The surface of this bacterial HNH endonuclease that the nanobody covers is formed by helices near both ends of the target chain, together with neighboring strands, loops and the C-terminal tail. It mixes hydrophobic side chains with polar groups and exposed backbone. All structures and outcomes here are model predictions, and experiments might show different effects on binding.

Target sequence: MKLTSELVPKTAWYSNVRSNVTRAEWDVIRHQVYANAGNICEICGGKGKRHAVECHEVWEYDDNTNIQKLVRMIALCPACHSVKHLGRARAVGIYNEALAQLQKVNGITAAEANAYSSTVFAQWRERSKYKWKLDIKNLNKYINKIKKTGKNYAW

Starting nanobody sequence: QVQLQESGGGLVQAGGSLRLSCTYSGQDAGIRPMGWFRQAPGKERETVATISLLGLVTQYADAVKGRFTISRDNAKDTVYLEMNSLKPEDTAVYYCASARKRGTSLEILNWGQGTQVTVSS

A model of the two together, with the target as the first chain:
């Protein structure tokens, strides 16, 4: 399937890049990601209305070693990004729209999309029983030579 | 399960220099903002310097500005404190810490064991 969902385990909710960088640092990362993608969704080729794309962290989970590896950052339209965050989509009332996007991009039925969503949450529940060791070596790909502006940034 | 190990402390004459290192390991240690703190005898632990995950943002205590430099090498899981123009009042145990961003401030999550820095006149 072109569009998948990898929910972050409870035990790793604050172990993501977005939560641990400053706004200025996140902007450095996401602007590189958007430019590399040509401001279109890297999965469906679409764009959002208010903004074309959002920056998503692609994590790979090894269930045998409990290593959580940052693979890369990708640009996603808001609709595809909502599929990456099904729990949040449910909480803010856009879960059905996220399932519709999952169906459209993957060419699957509503029944298949619902079954897949069930497996995504089951996997999330299982992974949430464990602590995860981070491998963020790939973050270095997004760190160009840092050029300070001469200003002190707030955290 | 996060572990922080400081090294590089010692005895140095006033005006001298030292470089402290802190290696970190464990669950989510590598994805954190970091800092150096110090505690002189009979005093409370105070912030010396902090550094963001990508190194773009640093902050320093007024007492060390222009003399100390914090840096990090994420490939080596290491944070450094370069200390120049040392003064006797810099004498303290220096601690490495990992943190989490809380709005515009940092919440300290883990402390190292500390390394003694003694500056003689």
């Amino acid at each position: 399937m072109k569009l998948t969902s990898e929910l972050v385990p409870k035990t790793a909710w604050y172990s993501n890049v977005r939560s641990n960088v400053t706004r200025a640092e996140w902007d450095v990362i996401r602007h590189q990601v958007y430019a590399n993608a040509g401001n279109i969704c890297e999965i469906c080729g679409g764009k959002g209305k208010r903004h074309a794309v959002e920056c998503h962290e692609v994590w790979e989970y090894d269930d045998n070693t409990n290593i959580q590896k940052l693979v890369r950052m990708i640009a996603l339209c808001p609709a595809c990004h909502s599929v990456k965050h099904l729990g949040r989509a449910r909480a803010v009332g856009i879960y059905n729209e996220a399932l519709a996007q999952l169906q459209k991009v993957n060419g699957i039925t509503a029944a298949e999309a619902n079954a897949y969503s069930s497996t995504v949450f089951a996997q999330w529940r299982e992974r949430s029983k464990y602590k995860w060791k981070l491998d963020i070596k790939n973050l270095n790909k997004y760190i160009n030579k840092i050029k300070k502006t001469g200003k002190n940034y707030a955290w | 399960q996060v572990q922080l190990q400081e090294s590089g402390g010692g005895l140095v004459q006033a005006g001298g220099s030292l470089r402290l290192s802190c290696t970190y390991s464990g669950q989510d240690a590598g994805i954190r903002p970091m800092g150096w703190f110090r505690q002189a005898p009979g005093k409370e632990r105070e912030t010396v310097a902090t550094i963001s995950l990508l190194g773009l943002v640093t902050q320093y205590a007024d007492a060390v500005k222009g003399r100390f430099t914090i840096s990090r090498d994420n490939a080596k899981d290491t944070v450094y404190l370069e200390m120049n123009s040392l003064k006797p009042e810099d004498t303290a145990v220096y601690y490495c810490a990992s943190a989490r961003k809380r709005g515009t401030s940092l919440e300290i999550l883990n402390w190292g064991q500390g390394t003694q820095v003694t500056v003689s006149s």

Numbering is sequential along each chain and follows no antibody scheme. Every edit is in the nanobody, and each candidate is made from and compared with the best design so far.

The first candidate changes P to L at position 33, in CDR1, and ranks about level with the starting design. Both side chains rest against target W155. Nanobody V57 gains contact with target A154, while nanobody Q59 and L106 lose a hydrogen bond and a contact, respectively, with W155. The edit is not kept.

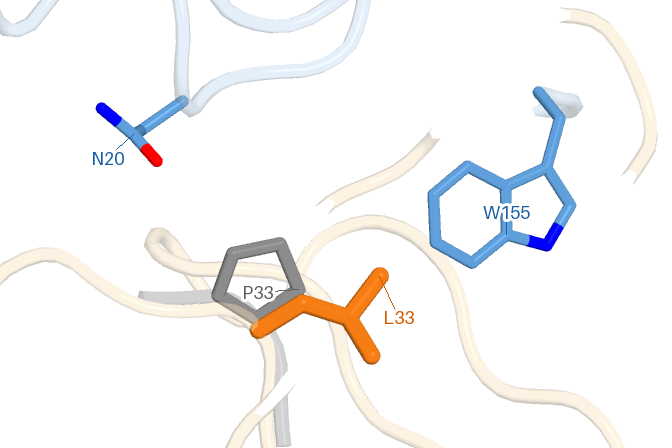
P to L at position 33 near target N20 and W155, with the old side chain gray, the new one orange and target residues blue. Throughout, dashed lines are the polar contacts of just the one model drawn; the discussion ignores those that don't recur across predictions.

Changing T to K at position 104, in CDR3, leaves the prediction essentially unchanged. Either residue only grazes target W155, so the added length and charge find no evident partner. Nanobody Q59 loses its hydrogen bond to W155, and the starting design stays.

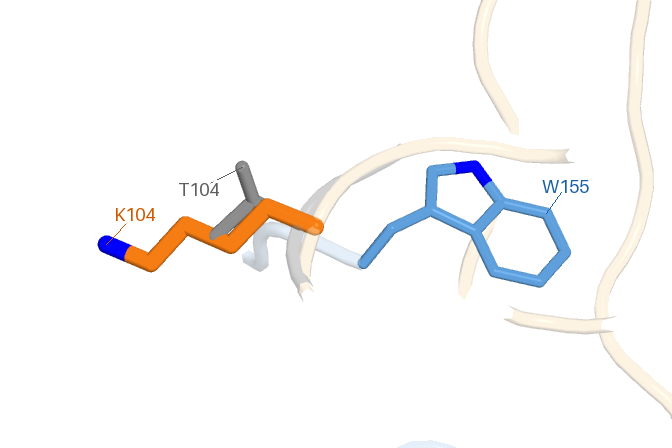
T to K at position 104, with target W155.

With I to A at position 31, in CDR1, the candidate ranks lower. Isoleucine nestles among target S15, N16, V17, N20, W59, L134 and I136, whereas alanine only brushes part of this group. A methyl group seems too small to fill the site, and I31 is retained.

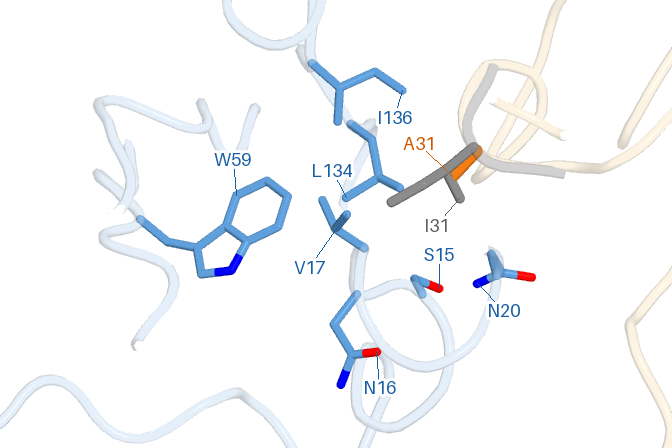
I to A at position 31, with target S15, N16, V17, N20, W59, L134 and I136.

The edit S to Y at position 52, in CDR2, comes out ahead in the prediction. Serine hydrogen-bonds to target E25 and touches W155, while tyrosine lies against target V21 and T22. Nearby, nanobody L53 gains contact with target V17 and a backbone hydrogen bond with N20, and nanobody V57 gains a backbone bond to E25. The ring may seat the loop better, outweighing losses that include the bond from nanobody R32 to target N20. This becomes the best design so far.

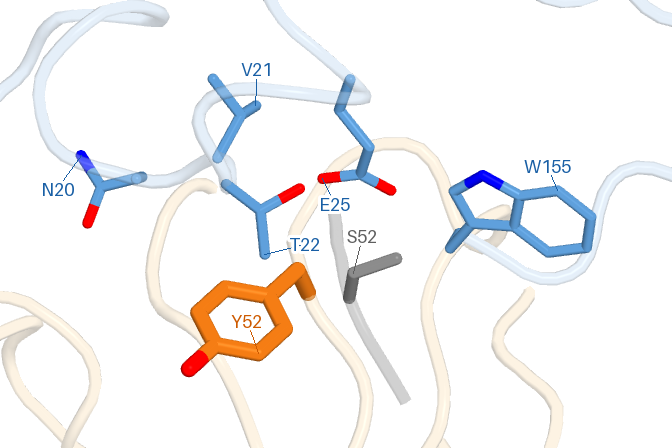
S to Y at position 52, with target N20, V21, T22, E25 and W155.

A candidate with G to N at position 30, in CDR1, is expected to be a stronger binder. Glycine hardly reaches target I136, but asparagine sits against it and hydrogen-bonds to the backbone of target L134. An amide suits an exposed strand backbone, which probably explains the gain. N30 is carried forward with Y52.

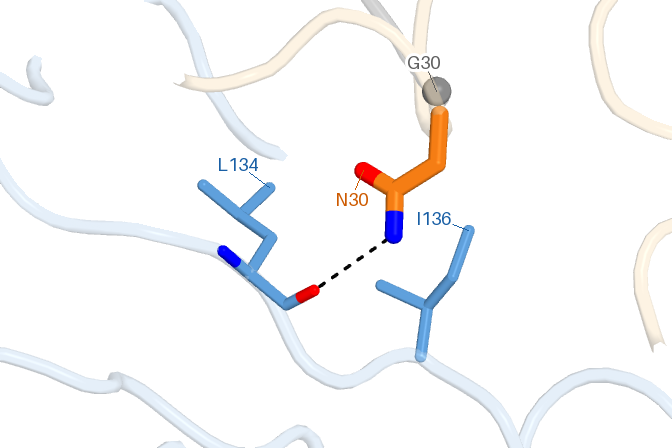
G to N at position 30, with target L134 and I136.

Replacing V with A at position 57, in CDR2, yields a candidate that ranks higher. Alanine keeps valine's contacts with target T22 and E25, including the backbone hydrogen bond to E25, and gives up the one with W155. Relief of crowding is possible, but the contacts do not explain the gain. A57 joins N30 and Y52 in the best design so far.

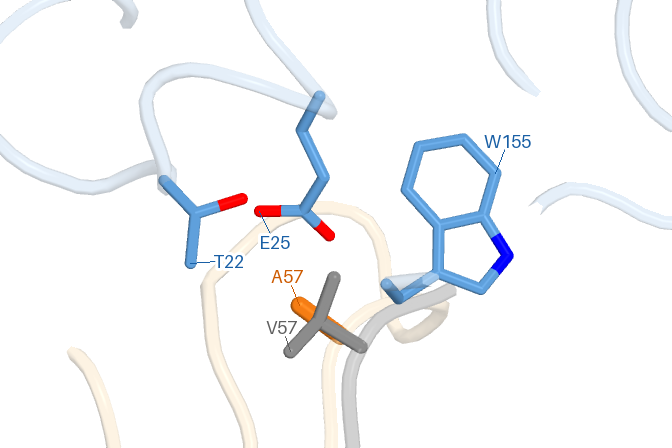
V to A at position 57, with target T22, E25 and W155.

For D to Q at position 28, in CDR1, the ranking is about the same. Both residues hydrogen-bond to target S15 and touch L134. The longer glutamine also bonds to the backbone of target T11 and W132, yet this brings no clear predicted benefit, and D28 stays.

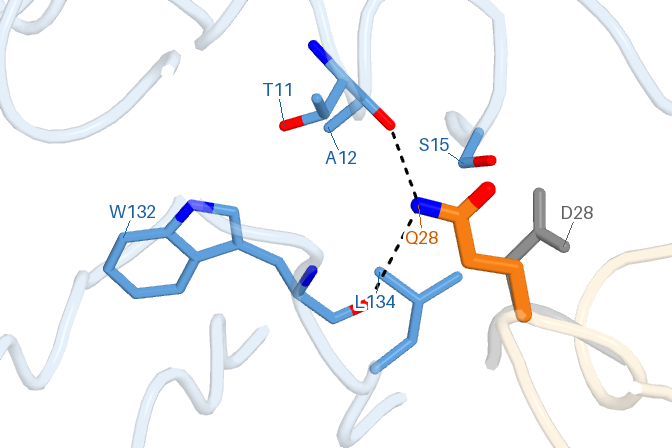
D to Q at position 28, with target T11, A12, S15, W132 and L134.

The candidate with L to G at position 56, in CDR2, scores far below the best design so far. The backbone hydrogen bond to target E25 survives, but leucine's side-chain contacts with target E25, I146 and W155 disappear. New contacts elsewhere do not compensate, suggesting that nonpolar bulk matters here. L56 is retained.

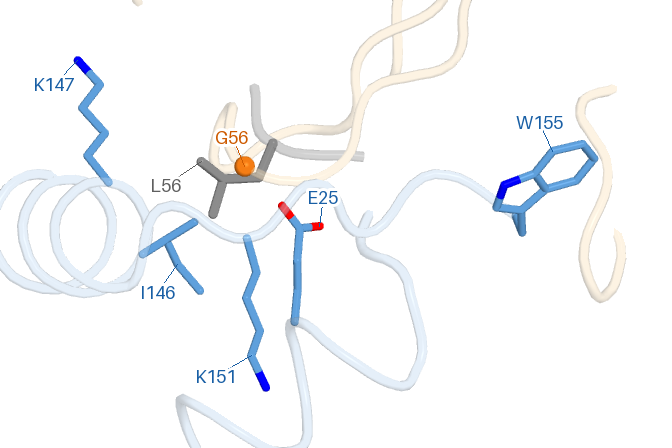
L to G at position 56, with target E25, I146, K147, K151 and W155.

Changing Y to M at position 52 puts the candidate behind in the prediction. Methionine keeps target V21 and reaches N20 and W155, but leaves T22. Nanobody A57 also loses T22, and nanobody L54 loses target I29. A flexible chain may support the loop less well than a ring, and Y52 stays.

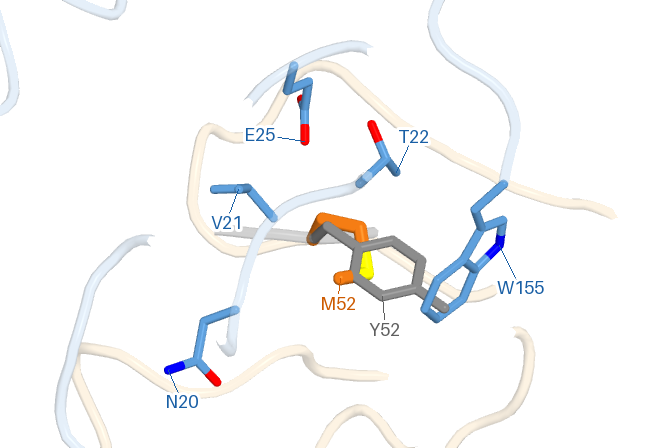
Y to M at position 52, with target N20, V21, T22, E25 and W155.

With L to V at position 56, the nanobody is expected to be a weaker binder. Valine touches target I146, K147 and Y153, but loses W155 and E25, including the backbone hydrogen bond. Hydrophobicity alone appears insufficient without leucine's reach and shape. The edit is dropped.

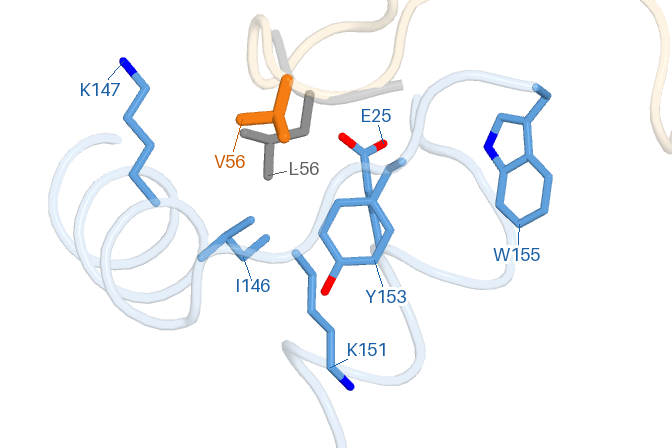
L to V at position 56, with target E25, I146, K147, K151, Y153 and W155.

The edit Y to S at position 52 ranks much lower. Serine recovers its original hydrogen bond to target E25 and contact with W155, but gives up V21 and T22, and nanobody A57 no longer rests against target T22 and E25. The ring's fit seems worth more than the hydroxyl's bond, so tyrosine remains.

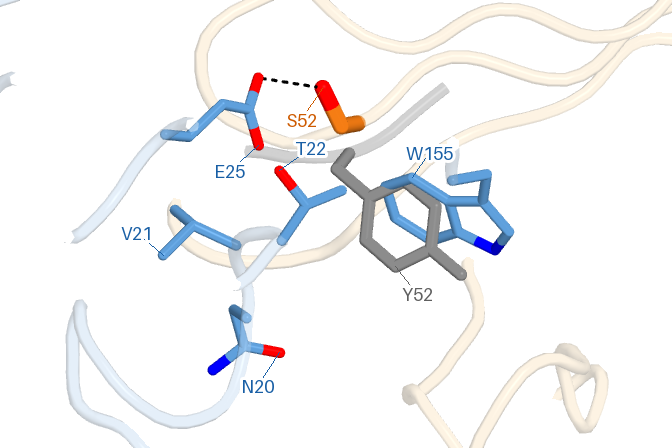
Y to S at position 52, with target N20, V21, T22, E25 and W155.

A candidate carrying V in place of L at position 53, in CDR2, comes out behind in the prediction. Leucine spans target V17, N20, V21 and L139 and forms a backbone hydrogen bond with N20. Valine retains only side contacts with N20 and L139, and is probably too short for this hydrophobic patch. L53 is kept.

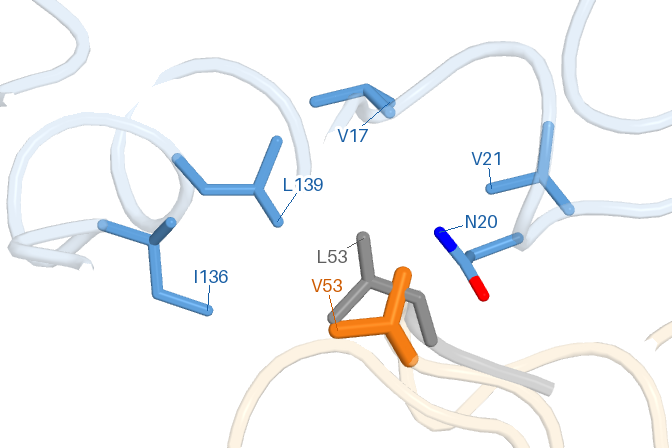
L to V at position 53, with target V17, N20, V21, I136 and L139.

Changing L to S at position 53 scores below the best design so far. Serine preserves the contact and backbone bond with target N20, but loses V17, V21 and L139. As with valine, reduced coverage of the nonpolar patch is the likely cause, and the edit is discarded.

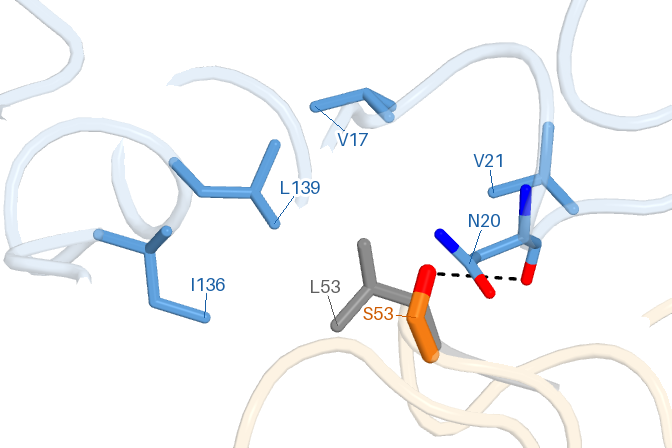
L to S at position 53, with target V17, N20, V21, I136 and L139.

With I to T at position 31, the candidate ranks lower. Threonine keeps target L134 and I136 but loses S15, N16 and W59. Although branched like isoleucine, it is smaller and more polar, and apparently underfills the site as alanine does. I31 stays.

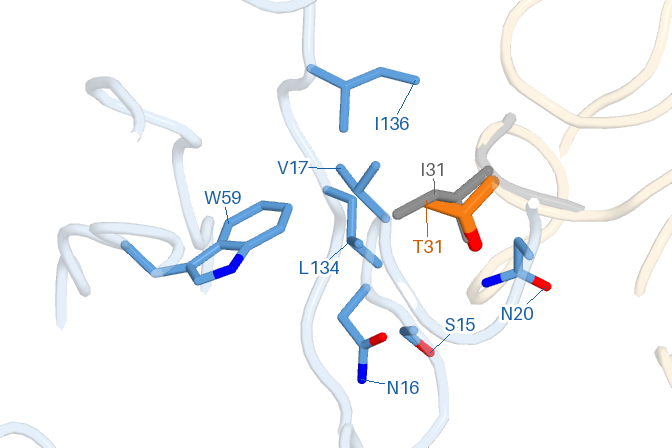
I to T at position 31, with target S15, N16, V17, N20, W59, L134 and I136.

The edit L to D at position 56 falls far behind in the prediction. Aspartate touches target Y153, but loses I146, W155 and the backbone bond to E25, and brings a negative charge close to that glutamate. Repulsion probably compounds the loss of leucine's fit, and the edit is not kept.

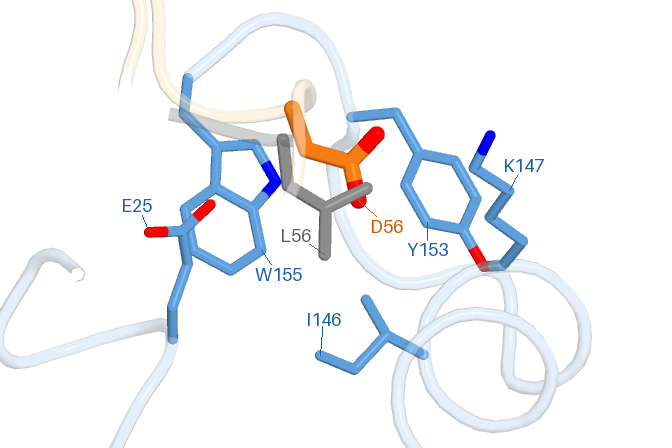
L to D at position 56, with target E25, I146, K147, Y153 and W155.

Changing K to T at position 101, in CDR3, is expected to give a weaker binder. Lysine lies against target V21, while threonine instead hydrogen-bonds to the backbone of target S19. The nonpolar stem of lysine may contribute more than the new bond, although a single substitution cannot separate length from charge. K101 remains.

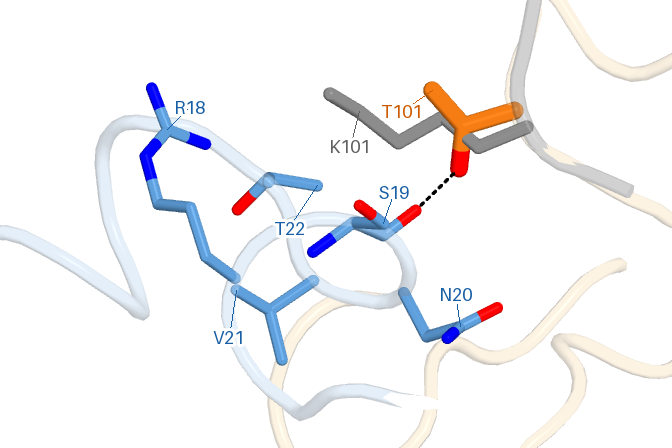
K to T at position 101, with target R18, S19, N20, V21 and T22.

The best design overall combines G to N at position 30, S to Y at position 52 and V to A at position 57. It ranks far higher than the start, and its interface is predicted with confidence.

Final nanobody sequence: QVQLQESGGGLVQAGGSLRLSCTYSGQDANIRPMGWFRQAPGKERETVATIYLLGLATQYADAVKGRFTISRDNAKDTVYLEMNSLKPEDTAVYYCASARKRGTSLEILNWGQGTQVTVSS

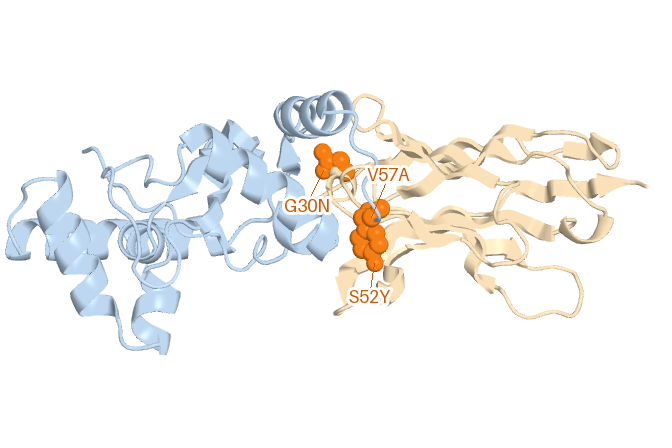
The final complex, with the target pale blue, the nanobody pale orange and side chains that differ from the start as orange spheres.

Against this target, the predictions favor an interface carried by CDR1 and CDR2, built on well-fitting hydrophobic side chains. These are isoleucine at nanobody position 31 against target W59, L134 and I136, leucine at 53 across target V17, V21 and L139, and leucine at 56 between target E25, I146 and W155. Nanobody L54 also covers target I29, L139 and I143, although it is never varied.

Around these, the predictions prefer tyrosine at nanobody position 52 over target V21 and T22, a small alanine at 57, asparagine at 30 for the backbone of target L134, and lysine at 101 beside target V21. The edits tried at 28, 33 and 104 make little difference. The changes to avoid are smaller or more polar residues at 31, 53 and 56, loss of the ring at 52, and an acidic side chain at 56 next to target E25. An extra hydrogen bond is not reliably favored, particularly when it displaces a close nonpolar contact.